# Mutational analysis of a minibinder against a barstar domain protein

Target, a barstar (barnase inhibitor) domain-containing protein from Actinomycetes: MIDFTSPGGPWVHEVEQATVNQLLAPIESADGMVTRFDGRRMRTLDALFQEYVREFMLPEYFGWNWPAFDECMTDLEWMPAKRYLTIVDHAGEVLKEDLGELPTYLRQMEDIGRHWSRAFALGPDWGGGEVPYHTVLVRAD

Starting minibinder, 79 residues: EPLTREESEEVQRLFREDFIERNPERFAEAYRERGVDPDSPEADDVYQDLFAKSYGEQKDDLHRRFDELVEEVAEARDQ

Predicted structure:
Amino acid sequence: MIDFTSPGGPWVHEVEQATVNQLLAPIESADGMVTRFDGRRMRTLDALFQEYVREFMLPEYFGWNWPAFDECMTDLEWMPAKRYLTIVDHAGEVLKEDLGELPTYLRQMEDIGRHWSRAFALGPDWGGGEVPYHTVLVRAD
Amino acid sequence: EPLTREESEEVQRLFREDFIERNPERFAEAYRERGVDPDSPEADDVYQDLFAKSYGEQKDDLHRRFDELVEEVAEARDQ
Repeated sequence: MIDFTSPGGPWVHEVEQATVNQLLAPIESADGMVTRFDGRRMRTLDALFQEYVREFMLPEYFGWNWPAFDECMTDLEWMPAKRYLTIVDHAGEVLKEDLGELPTYLRQMEDIGRHWSRAFALGPDWGGGEVPYHTVLVRAD
Repeated sequence: EPLTREESEEVQRLFREDFIERNPERFAEAYRERGVDPDSPEADDVYQDLFAKSYGEQKDDLHRRFDELVEEVAEARDQ
């Protein structure tokens, strides 16, 4: 069983649809921020960033590039949580029209999870530090 | 249809303005307590702090407001 409450890696997980249904039933709502994306809305890089802007309410200074994405997603001062879980449905559609960016997305989400796992001296809204951040890529049939 | 990048940036700007306008006493008090000029770059720190407090209490309402602005911007594209 994957433990999304653990800050340790790996931080990016690929699962089948049937598996995610089993995983989600017991972890509904606990003590964190669960974000759910539809990969069919994320077929280009700008569309992917658009979904993150919406769900994480990224600030207006977000620069719509990978370094800006990393900076915002390792900050999240406007949305503190004791843990983060991102679920991407229809993951096979992600960046389908910009496939050259897909390896970067996967590395970024792994690096973001690693960053949060080593977070230090965070305030009480983050539970003090070592925040789990996992990303679950759901394959649809 | 998804928003263009420019439309998404407009939504982000409108959302910030809307949040400030809906909480004028809280922002005025916070600026005064911290000695921050509302027109200075330091005003952004005030925004982030107040938004974080509101998000924990009102996240469904804040996302609903964001989605409403998305619809308004999308509807305004009929030019």

The target site combined hydrophobic residues (V53, M57, W64, W78, M79) with polar and charged ones (Q50, R54, E60, Y61, D75), mostly in loops and helices. The binder met it chiefly through helices 1 and 3.

All structures and effects described here were computed rather than measured. Each trial mutated the binder and was compared with the parent sequence, the best design up to that point.

## 1. S8M

S8M was predicted to be highly advantageous and entered the parent sequence. In helix 1, serine had packed only against target W64, whereas methionine also reached Q50 and V53. Its longer, flexible side chain probably buried nonpolar surface that serine left uncovered.

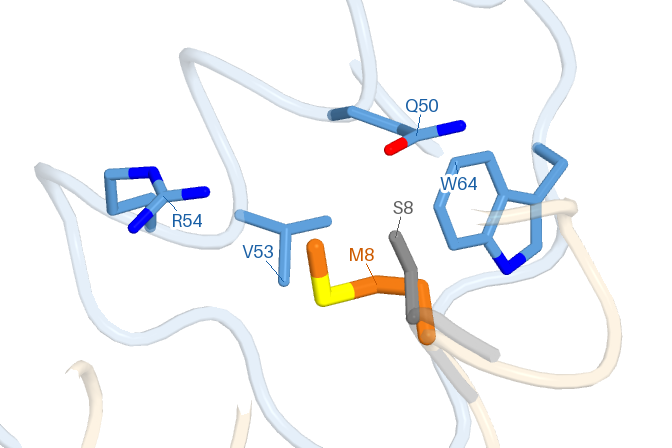
S8M beside target Q50, V53, R54 and W64, with the old side chain gray, the new one orange and target residues blue. These views use one predicted model apiece and draw its polar contacts as dashes; only those that persist from model to model count as bonds in the text.

## 2. Y55Q

With Y55Q, the modelled interface deteriorated sharply, and tyrosine was retained. This helix 3 residue had rested on target M79; glutamine lay against W78 instead. A polar amide was probably a poor substitute for a broad ring against methionine.

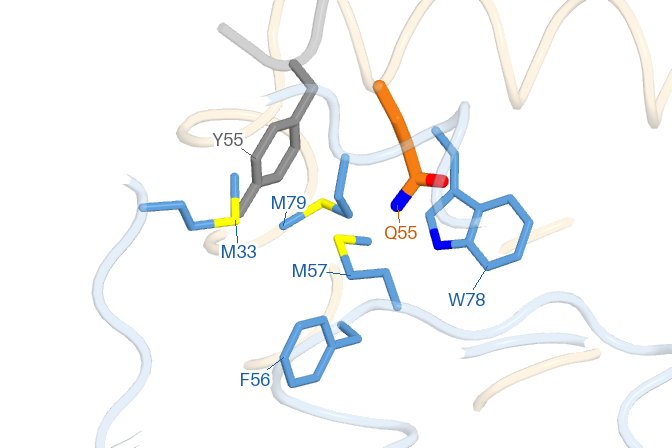
Y55Q with target M33, F56, M57, W78 and M79.

## 3. F51L

The F51L variant was predicted to bind more weakly and was discarded. Phenylalanine, in helix 3, had packed against target M57 and W78. Leucine only grazed them, suggesting that hydrophobicity without the ring's reach was insufficient.

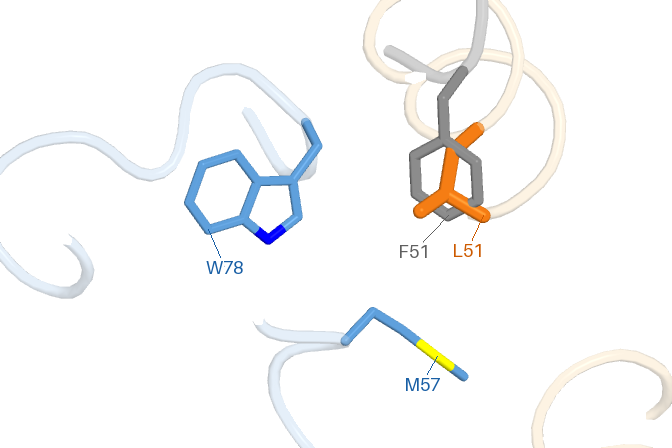
F51L with target M57 and W78.

## 4. Y55I/F66A

Y55I/F66A was predicted to be severely damaging and was not kept. In the parent, binder Y55 had contacted target M79, and binder F66 had covered target R54 and M57. The variant could not be placed reliably on the target, so its contacts were unknown. Losing both helix 3 rings plausibly cost packing, but their contributions were not separated.

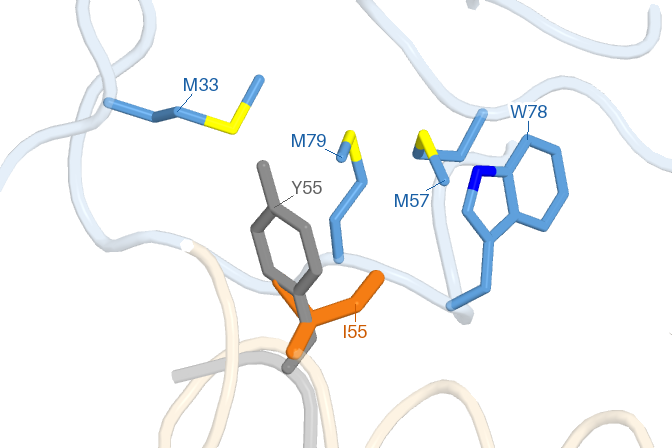
Y55I, laid onto the parent's pose, with target M33, M57, W78 and M79.

## 5. F15Y/D49S

The modelled interface improved with F15Y/D49S, and both mutations were carried forward. In helix 1, tyrosine packed against target M57 as phenylalanine had. Position 49, in helix 3, made no persistent target contact as either aspartate or serine. The contacts did not explain the gain, and neither mutation could be credited alone.

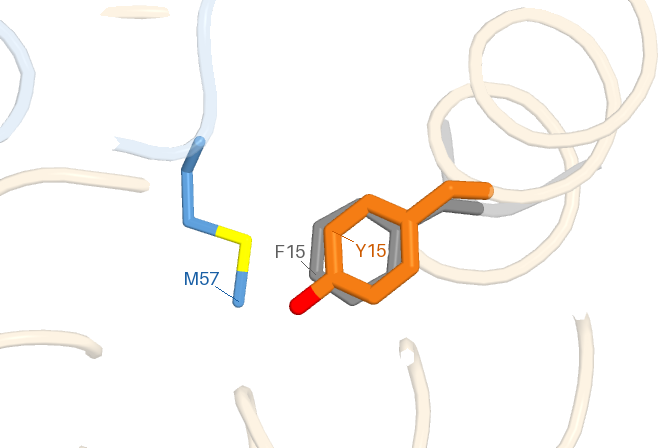
F15Y with target M57.

## 6. E9D/F66L

E9D/F66L was predicted to bind far more weakly and was rejected. The shorter aspartate at helix 1 position 9 kept the hydrogen bond to target W64 but lost glutamate's packing there. Leucine still met target R54 and M57, while binder Y55 and L62 gained packing on M57. Either smaller side chain may have loosened the fit.

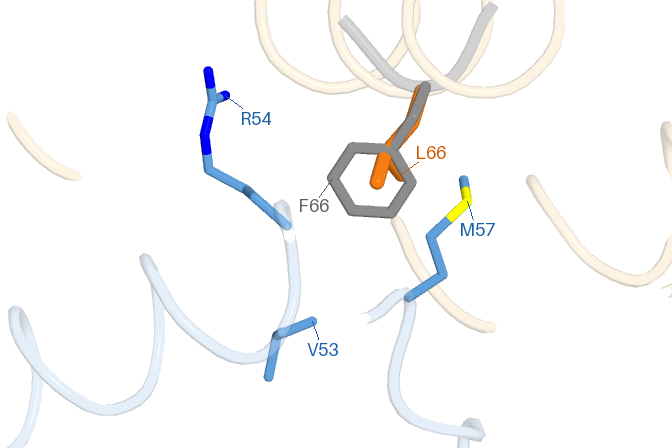
F66L with target V53, R54 and M57.

## 7. Y15W/F66W

Y15W/F66W caused a large deterioration of the modelled interface and was dropped. Binder W15 stayed on target M57, but position 66 shifted from target R54 and M57 to V53 and R54. Binder Y55 gained contact with M57, while binder E9 and Q48 lost hydrogen bonds to target W64 and Y61, and binder A52 left target P80. These scattered changes suggested that the added bulk displaced the binder.

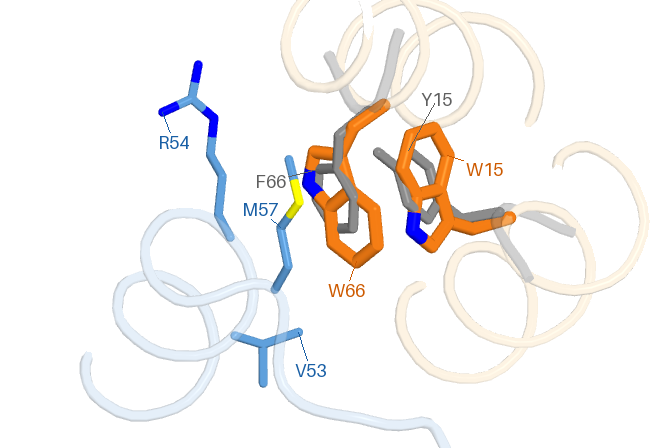
F66W and Y15W with target V53, R54 and M57.

## 8. L62W

L62W was predicted to be strongly damaging, so leucine remained. In helix 3, it had only brushed target M57; tryptophan packed there and hydrogen-bonded to the target R54 backbone. Binder H63 also bonded to that backbone, and binder F66 reached target V53. However, binder Y15 lost its M57 packing, and the hydrogen bonds to target W64 and Y61 disappeared. Local gains apparently came at the expense of the wider fit.

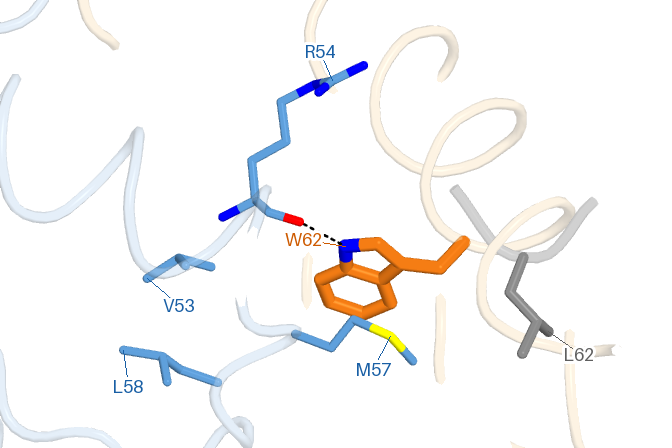
L62W with target V53, R54, M57 and L58.

## 9. E9R

E9R was predicted to be tolerated, with no clear change, and was not adopted. Glutamate had packed against and hydrogen-bonded to target W64, whereas arginine bonded to the target F62 backbone. The replacement contact may have offset the loss.

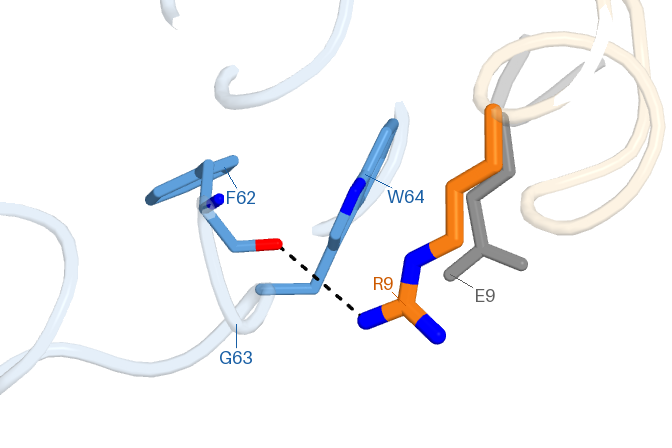
E9R with target F62, G63 and W64.

## 10. Y55F

Y55F was predicted to weaken binding, leaving the parent sequence unchanged. Both rings packed against target M33 and M79, while binder H63 traded packing on target E55 for a hydrogen bond to its backbone. The tyrosine hydroxyl appeared to matter, although no contact of its own showed why.

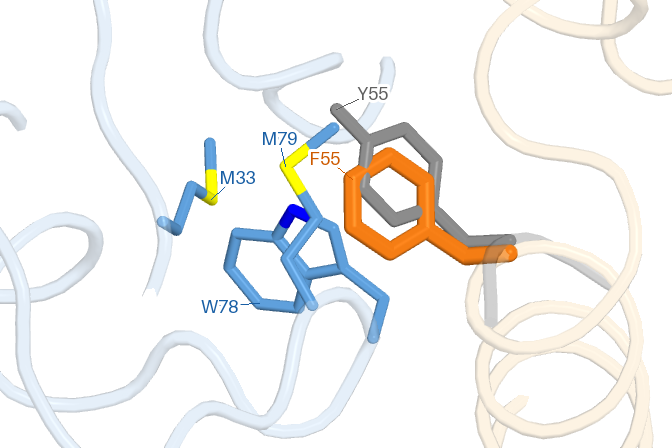
Y55F with target M33, W78 and M79.

## 11. Q48K

The Q48K variant was predicted to bind more tightly and became the parent sequence. In helix 3, lysine preserved glutamine's hydrogen bond to target Y61, adding a salt bridge with D75 and packing against W78. Its charged tip and long aliphatic stem probably suited this junction of acidic and aromatic residues.

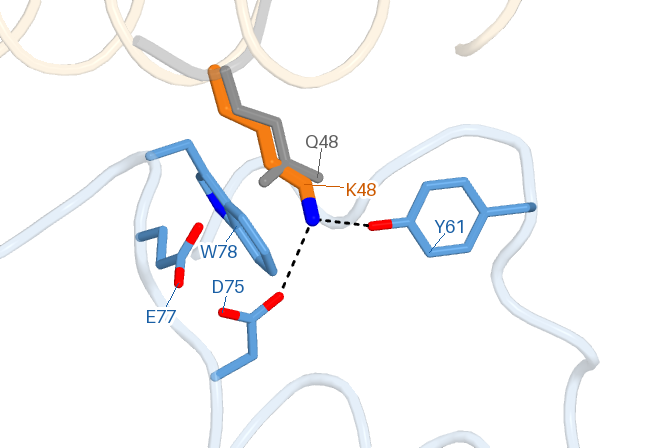
Q48K with target Y61, D75, E77 and W78.

## 12. L62F

The modelled interface deteriorated with L62F, which was set aside. Like leucine, phenylalanine made only marginal contact with target M57. Binder D44 gained packing on target Y61, but binder E9 lost its hydrogen bond to target W64. As with tryptophan, a larger ring here seemed to disturb distant contacts.

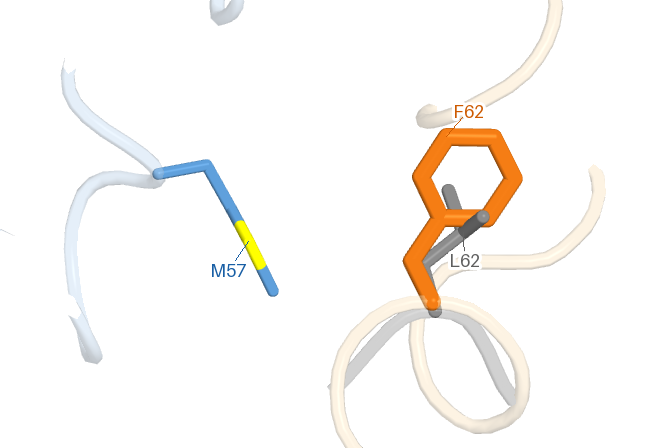
L62F with target M57.

## 13. K59L

K59L was predicted to be damaging and was not retained. In helix 3, lysine had skimmed target V34, and leucine merely skimmed M79. Binder Y55 gained packing on target M33, and binder H63 bonded to the target E55 backbone. These contacts left the decline unexplained.

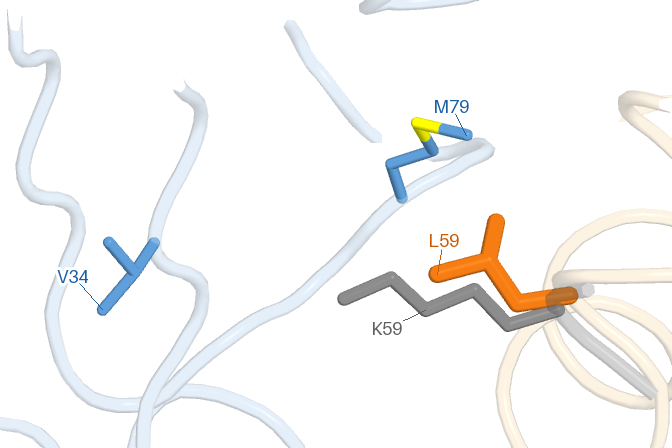
K59L with target V34 and M79.

## 14. R13A

R13A left the modelled interface about as favorable as before, and the parent sequence stood. Neither arginine nor alanine at this helix 1 position made more than slight contact with target E60, consistent with a peripheral role. Binder E9 lost its hydrogen bond to target W64 without an evident penalty.

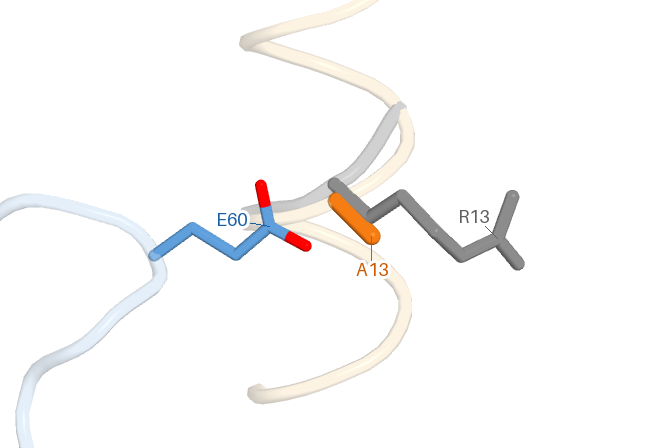
R13A with target E60.

## 15. L3A/F51Y

L3A/F51Y was predicted to bind much more weakly and was discarded. Binder position 3, in a loop, kept its backbone hydrogen bond to target Q50, and tyrosine still packed against target M57 and W78. The contacts offered no explanation; a hydroxyl in nonpolar surroundings or loss of the leucine side chain could have contributed.

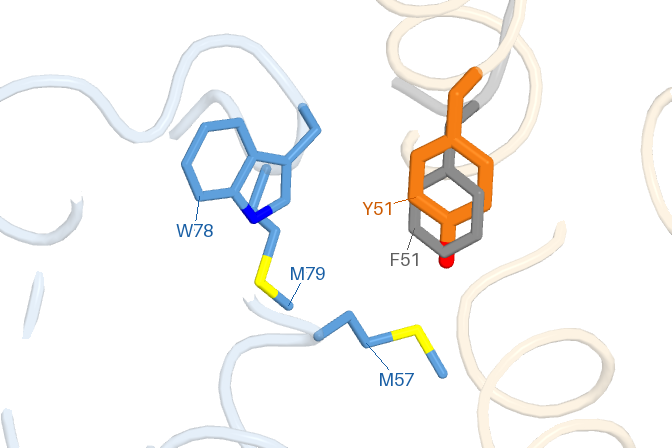
F51Y with target M57, W78 and M79.

## 16. F51L

Retested in the updated parent sequence, F51L was predicted to be severely damaging and was rejected. Leucine kept phenylalanine's packing on target W78 but lost that on M57, which binder L62 now contacted. As in trial 3, the smaller side chain appeared unable to span both target residues.

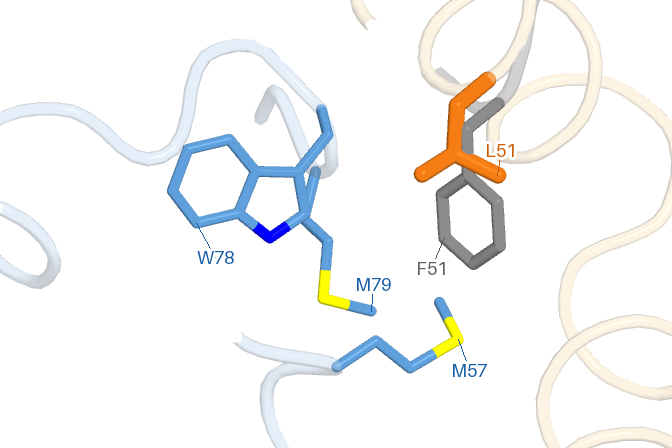
F51L with target M57, W78 and M79.

## Final design and target preferences

The best design carried S8M/F15Y/Q48K/D49S. Its modelled interface was confidently placed and far better than that of the starting design.

Final sequence: EPLTREEMEEVQRLYREDFIERNPERFAEAYRERGVDPDSPEADDVYKSLFAKSYGEQKDDLHRRFDELVEEVAEARDQ

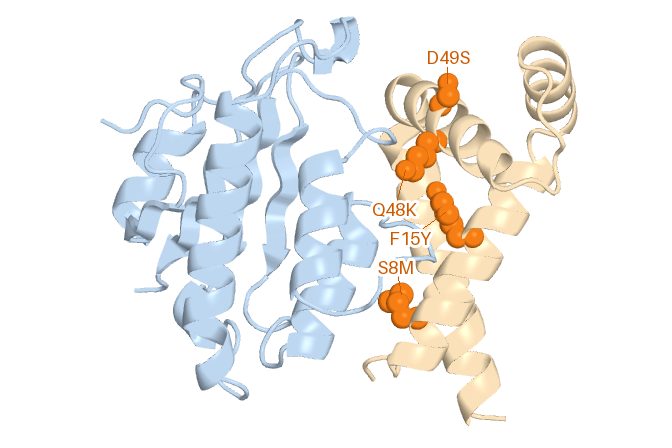
The final complex, with the target pale blue, the binder pale orange and side chains differing from the start shown as orange spheres.

The predictions favored a long hydrophobic residue at binder position 8, spanning target Q50, V53 and W64, and lysine at 48, engaging target Y61, D75 and W78. They also favored binder aromatics around target M57, W78 and M79: phenylalanine at 51, tyrosine at 55 and, on evidence from paired mutations only, tyrosine at 15 and phenylalanine at 66.

Polar contacts completed the modelled interface. Binder Q12 bonded to the target L58 and P59 backbone, and binder R16 and D67 formed salt bridges with target E60 and R54, respectively, although none of these positions was varied. Binder positions 9 and 13 tolerated arginine and alanine, respectively.

The predictions argued against leucine at binder positions 51 or 59, glutamine or phenylalanine at 55, aromatics at 62, and tryptophans at 15 and 66 together. Added bulk was favored where it reached new target surface while preserving the surrounding fit.